Mutating a minibinder against a DNA polymerase beta domain protein

The binder covers a surface made of a helix, exposed strands with a cluster of aspartates, and neighbouring loops and aromatic side chains. It belongs to the DNA polymerase beta domain region of a protein from the TACK group.

Target sequence: MGELRRLAQELGAVVYLFGSYARGDFVLDSDVDIVVVSKRFEGVGYLDRVAAVRALLPPDIGFDVIALTPGEFEERLGSSFYKEISKYWIKIEP

Starting binder, 64 residues forming two helices joined by a loop: PTREERRMIGLRAVEDIVHVLAKPIMPEIEKRFNISGEQSEIINMVVERPLRRILRSILDRLMQ

Backbone model:
């Protein structure tokens, strides 16, 4: 999706698409599940990161956002949640 | 402004309201249930989804 590439460029971020949109089994009203990884989130409260990401996305699409620093992302990769989604996620770079 | 423009303004307001509502709630959930890190991130996603859907439903009724 071109909107996710634009988001990645705006934040100097890597975006990982997961969930139904990455698997290809989404329906019309499905939410778009993403993990956004950016150094710009360092020193920023988690919910303020999520709000900043949403401000850059079209509001008429339901996005589910996880917003992490690169260090946090590296720590999360060992978890069962991230091990599962990493099997099929789509990586979107600037 | 056109009907579509008013709808987009309203949808932006929905996102702002979701943020306003989540901001006081999530720290309290984290403290009381002793959750952190990944759990908080996933729970926030699950909390925001139904809030957004409810608020969008309200917006749709107001736009009729």
């Amino acid at each position: 999706m071109g909107e996710l590439r634009r988001l990645a460029q705006e934040l100097g971020a890597v975006v990982y698409l997961f969930g139904s949109y990455a698997r290809g089994d989404f329906v019309l009203d499905s939410d778009v599940d993403i993990v956004v990884v950016s150094k710009r989130f360092e020193g920023v409260g988690y919910l303020d990161r999520v709000a900043a990401v949403r401000a850059l996305l079209p509001p008429d699409i339901g996005f589910d956002v996880i917003a992490l620093t690169p260090g946090e992302f590296e720590e999360r990769l060992g978890s069962s949640f991230y091990k599962e989604i990493s099997k099929y996620w789509i990586k979107i770079e600037p | 402004p056109t009907r579509e423009e008013r709808r987009m303004i309203g949808l932006r307001a929905v996102e702002d309201i979701v943020h306003v509502l989540a901001k006081p709630i999530m720290p309290e959930i984290e403290k009381r249930f002793n959750i952190s890190g990944e759990q908080s991130e996933i729970i926030n996603m699950v909390v925001e989804r139904p809030l957004r859907r409810i608020l969008r439903s309200i917006l749709d009724r107001l736009m009729q």

All structures and effects on binding described here come from computation, not experiment. Mutations are always in the binder, and target residues are marked as such. The starting design serves as the current lead until a candidate outranks it.

Candidate 1 is R49K+R56Q, in helix 2. R49 forms salt bridges with target D31, D33 and D64, and R56 hydrogen-bonds to the backbone of target P59. Predicted binding is reduced. K49 misses target D33, and Q56 loses the hydrogen bond. Arginine's reach and broad charged tip probably help at one or both sites.

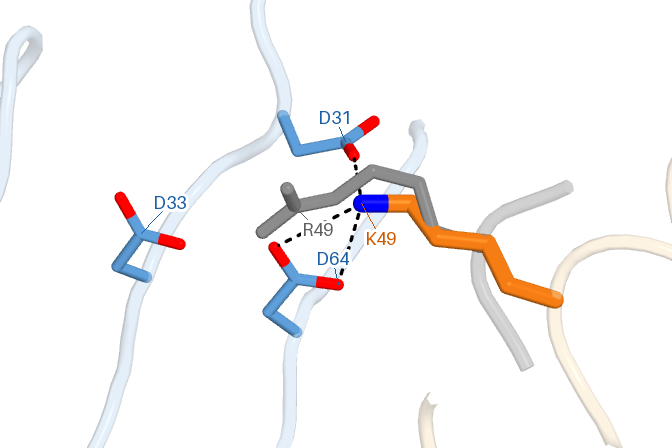
R49K beside target D31, D33 and D64, with the old side chain gray, the new one orange and target residues blue. Each close-up shows one of several predicted models, with close polar atoms joined by dashes; the text follows the consensus of the predictions, so the two can differ.

Candidate 2 is E41D+R52M. E41 lies against target Y46 and pairs with target R76, while R52 pairs with target D64, close to the positive target R54. The pair is far inferior by the score, and no reliable complex emerges. A shorter acid and an uncharged methionine could each break a salt bridge.

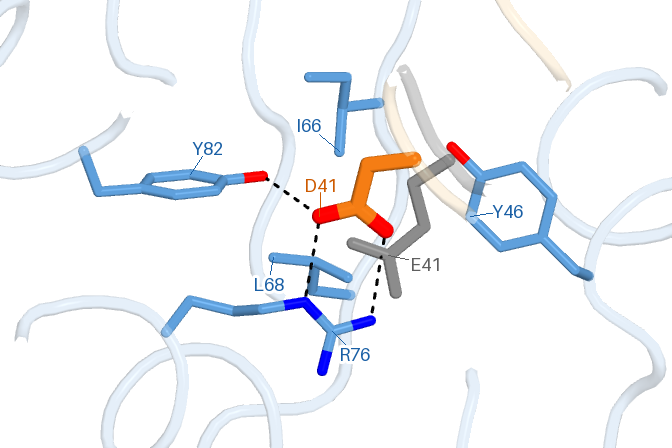
E41D with target Y46, R76 and Y82.

Candidate 3, M8Q+A22E, alters helix 1, where M8 rests on target P59 and D60 and A22 grazes target L47. Predicted binding is sharply reduced, and the binder's placement becomes uncertain. Both mutations put polar groups beside nonpolar side chains, and either may be responsible.

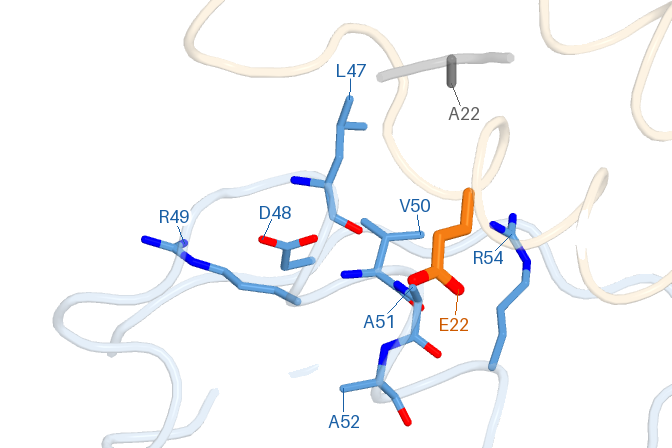
A22E, laid onto the earlier design's pose, near target L47, D48 and A51.

Candidate 4, D16P+I35L, replaces residues in helix 1 and the loop that make no lasting contact with the target. By the score it is much inferior, with no dependable binding arrangement. Proline lacks the backbone NH that a helix relies on and may disrupt helix 1, though a loop effect cannot be excluded.

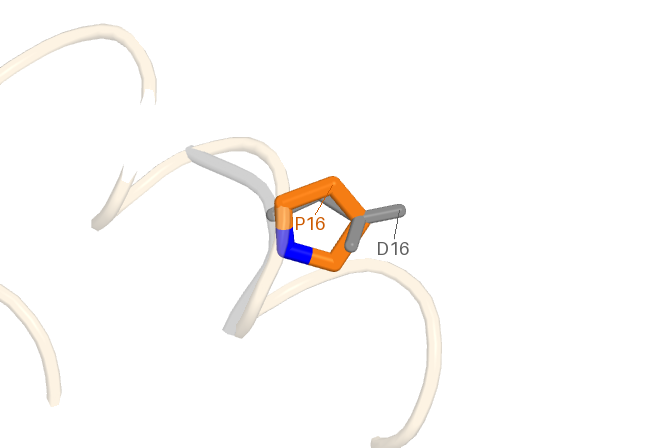
D16P, with no target residue close enough to draw.

Candidate 5 is H19F. The histidine sits against target L47, D48 and A51 and hydrogen-bonds to that aspartate. Predicted binding is greatly reduced, and the new contacts cannot be read with confidence. Phenylalanine is larger and has no polar atoms in its ring, which probably suits this partly charged patch poorly.

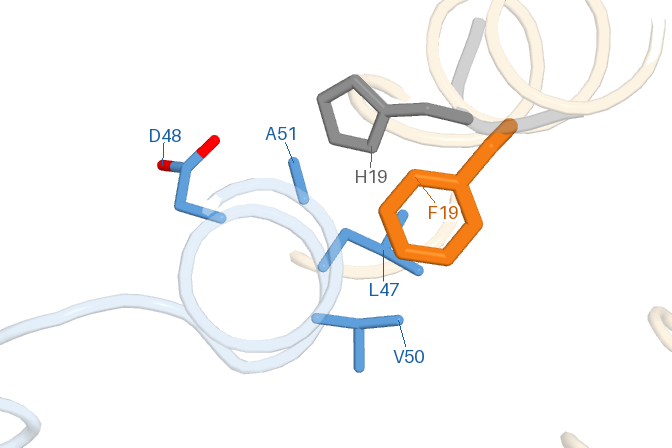
H19F with target L47, D48, V50 and A51.

Candidate 6, R52K, changes only the arginine between target D64 and R54. It proves far inferior by the score and has no settled position on the target. Positive charge alone is evidently insufficient here, and a flat group with several hydrogen-bonding atoms may matter more.

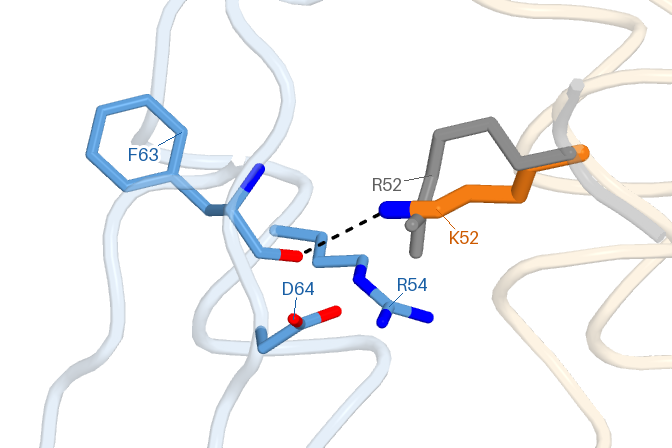
R52K with target R54, F63 and D64.

Candidate 7, E15N+E48F, replaces both glutamates that form salt bridges with target R54. Predicted binding is strongly reduced, without a trustworthy model of the complex. Leaving that arginine with neither acidic partner may be costly, or the phenylalanine may simply not fit.

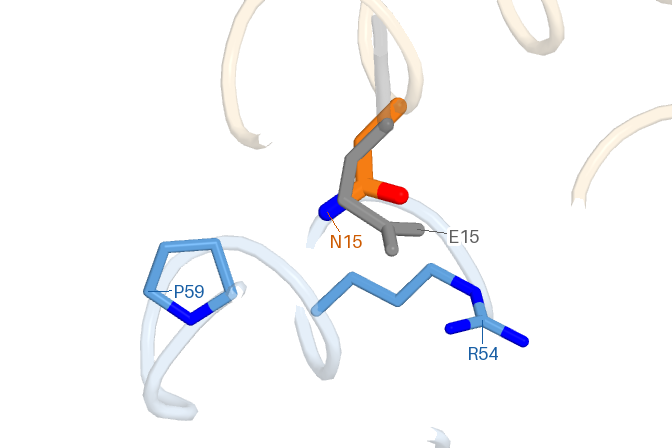
E15N near target R54 and P59.

Candidate 8 is I35V+E48Q. Loop residue I35 has no regular target partner, and E48 pairs with target R54. This design is far superior by the score and becomes the current lead, carrying both mutations forward. V35 stays off the target and Q48 only brushes target L47, V50 and R54. Elsewhere, A22 replaces K23 against target L47, and N44 settles on target Y46. With E15 still serving target R54, a neutral residue at 48 may allow closer seating, but the two mutations' contributions cannot be separated.

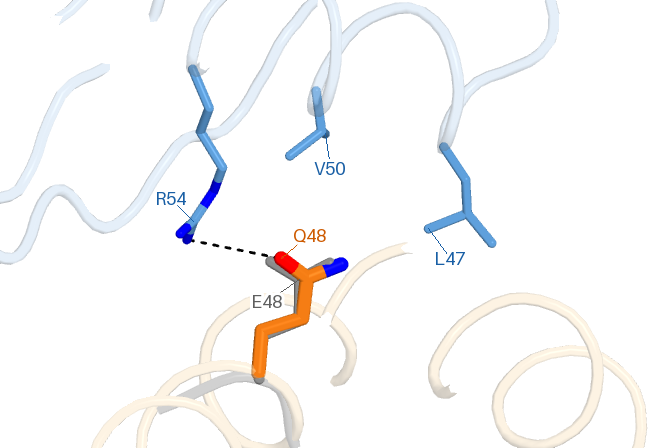
E48Q with target L47, V50 and R54.

Candidate 9, N34G, changes a loop residue outside the interface. Predicted binding is reduced relative to the current lead. G34 is also out of contact, while K23 returns to target L47 and E41 loses a contact it had with target L68. Glycine may loosen the link between the helices.

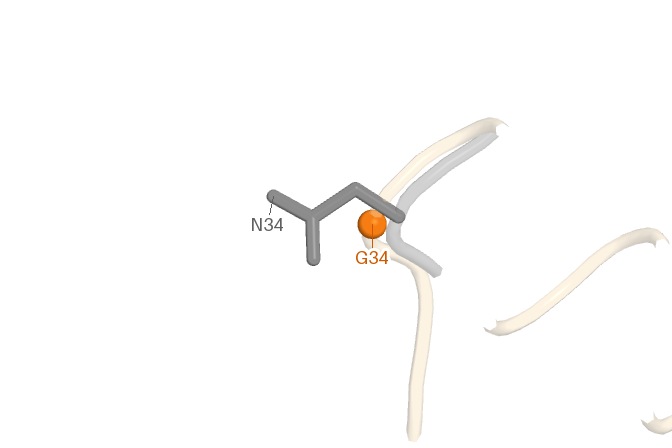
N34G, with no target residue in range.

Candidate 10 is R6I+G37Q. R6 has no persistent partner on the target, and loop residue G37 skims target R76. The result is much inferior by the score. The new residues engage the target no more than the old, but E38 leaves target Y82 and E41 leaves target L68. The turn into helix 2 may depend on glycine's backbone freedom, although R6I could also contribute.

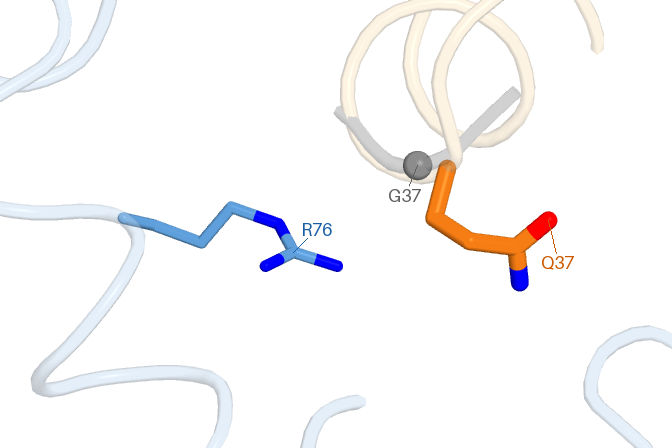
G37Q near target R76.

Candidate 11, K31R+D60R, changes one binder residue in each helix, neither in stable contact with the target. Predicted binding is reduced. Neither new arginine engages the target, while R7 gains a salt bridge to target D60 and E41 loses target L68. These shifts offer no clear explanation.

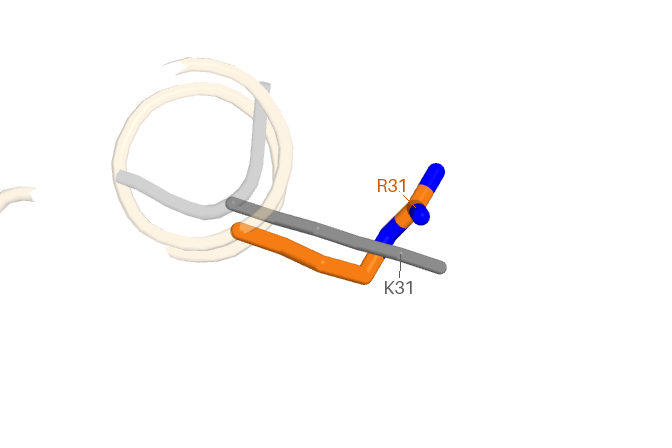
K31R, with no target residue near enough to show.

Candidate 12 is M45H, at a methionine lying across target strand residues D64 and I66. It is far inferior by the score, and the binder cannot be placed reliably. A rigid, polar ring probably cannot mould itself to this surface as a flexible, nonpolar chain does.

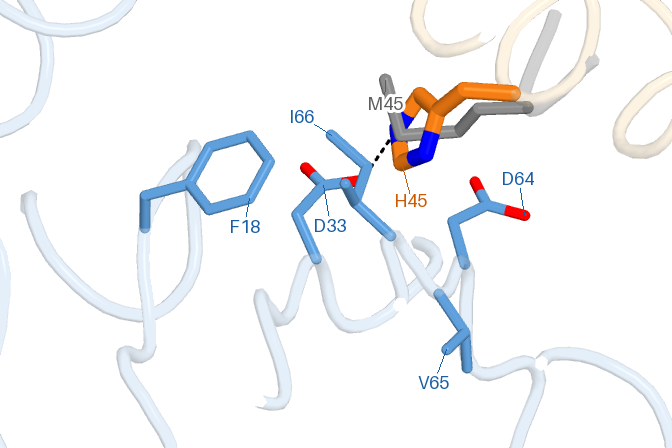
M45H with target F18, D64 and I66.

Candidate 13 is A22E+R56F. In the current lead, A22 touches target L47 and R56 hydrogen-bonds to the backbone of target P59. Predicted binding is greatly reduced. E22 still meets target L47, but F56 finds no partner and M8 slips off target D60. The lost hydrogen bond and an acid placed against leucine are both plausible costs.

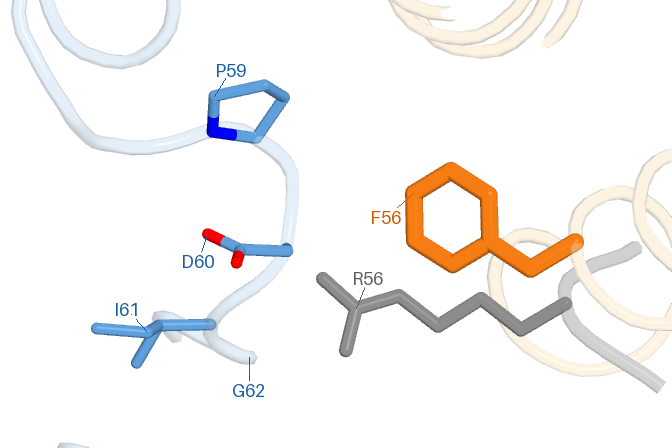
R56F beside target P59, D60, I61 and G62.

Candidate 14 is M8I+R52L. M8 covers target P59 and D60, while R52 now pairs with target D31 and D64, touches target R54 and G62, and hydrogen-bonds to the backbone of target F63. By the score, the design is far inferior. I8 keeps only target P59, L52 scarcely reaches target R54, and E15 loses its salt bridge. Dismantling this polar network probably hurts, though M8I may share the blame.

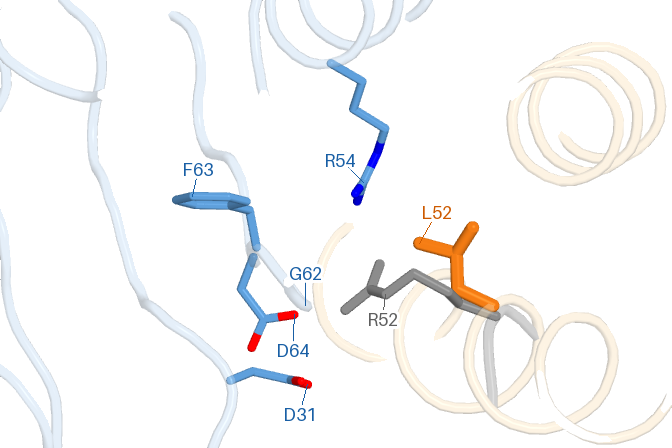
R52L with target D31, R54, F63 and D64.

Candidate 15, P50I, replaces a proline within helix 2 that has no sustained target contact. Predicted binding is greatly improved, and P50I joins I35V+E48Q in the current lead. I50 also stays clear of the target, but its neighbour R49 now presses against target D64. Removing proline probably makes the helix more regular where it presents its arginines. K23 loses its salt bridge to target D48 and E41 its contact with target L68, so neither interaction appears essential.

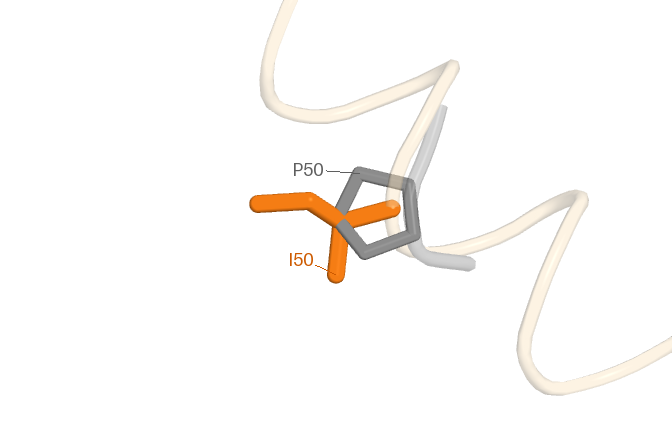
P50I, with no target residue within drawing distance.

Candidate 16 is A22L+R49E. A22 sits on target L47, and R49 engages target D31, D33 and D64. Predicted binding is severely reduced, leaving no credible bound arrangement. Repulsion between E49 and the aspartates is the likeliest cause, with leucine's bulk a possible second.

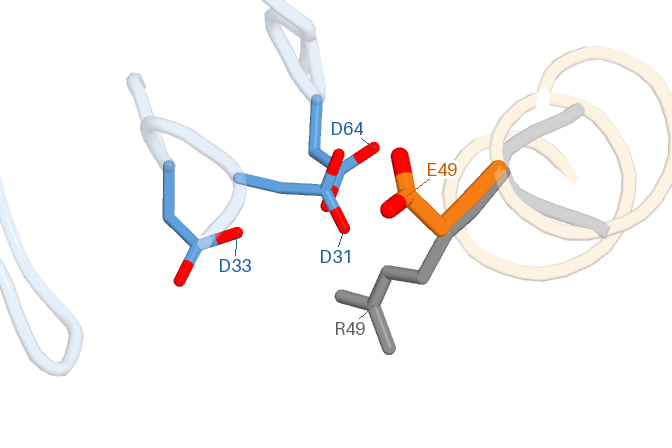
R49E, laid onto the earlier design's pose, with target D31, D33 and D64.

Candidate 17, E41Q+R49V, alters the partner of target Y46 and R76 along with that same arginine at the aspartate cluster. It is much inferior by the score, and its contacts are uncertain. Both residues become neutral, presumably removing salt bridges at two separate sites.

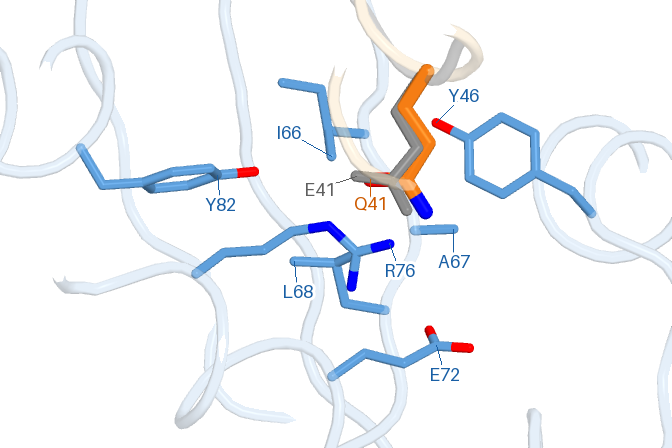
E41Q with target Y46, L68, R76 and Y82.

Candidate 18 is A22V+R52H. A22 contacts target L47, and R52 reaches target D31, G62, F63 and D64. Predicted binding is essentially unchanged, so the current lead stays. V22 keeps target L47, while H52 lies against target R54 and hydrogen-bonds to it. K23 regains target D48, but M45 loses target F18 and Q48 loses a hydrogen bond to target R54. Histidine may offset the missing salt bridges by turning a like-charge neighbour into a partner, though V22 could also compensate.

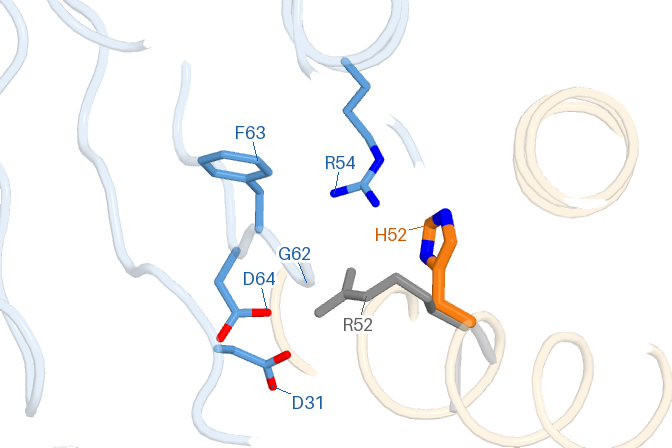
R52H with target D31, R54, F63 and D64.

The best design overall is candidate 15, with I35V+E48Q+P50I. It is far superior to the start by the score, and its interface is predicted with confidence.

Final sequence: PTREERRMIGLRAVEDIVHVLAKPIMPEIEKRFNVSGEQSEIINMVVQRILRRILRSILDRLMQ

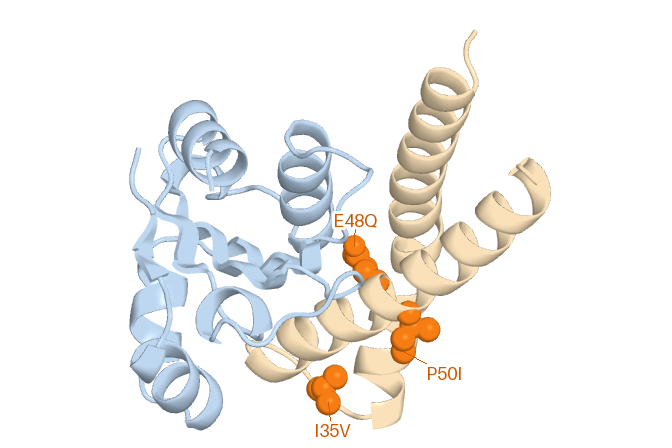
The final complex, with the target pale blue, the binder pale orange and side chains that differ from the start as orange spheres.

The predictions favor a binder whose second helix faces target D31, D33 and D64 with positive charge, centred on R49 and supported by R52 and R53. Position 52 appears to want a flat, hydrogen-bonding side chain, with histidine tolerated alongside A22V. The same helix supplies flexible, nonpolar M45 for target F18 and I66, I42 for target F81, acidic E38 and E41 around target R76, and R56 for the backbone of target P59. In helix 1, M8, L11 and R12 cover the target P59 loop, while H19, a small nonpolar residue at 22 and M26 surround target L47. Target R54 is best met by acidic E15 and neutral Q48, the latter tested only with V35.

The predictions also favor helices without internal proline, even at positions that do not touch the target. They disfavor phenylalanine at 19, glycine at 34, histidine at 45 and lysine at 52. On the weaker evidence of paired mutations, they also argue against an acid at 22 and against replacing E41, R49 or R56.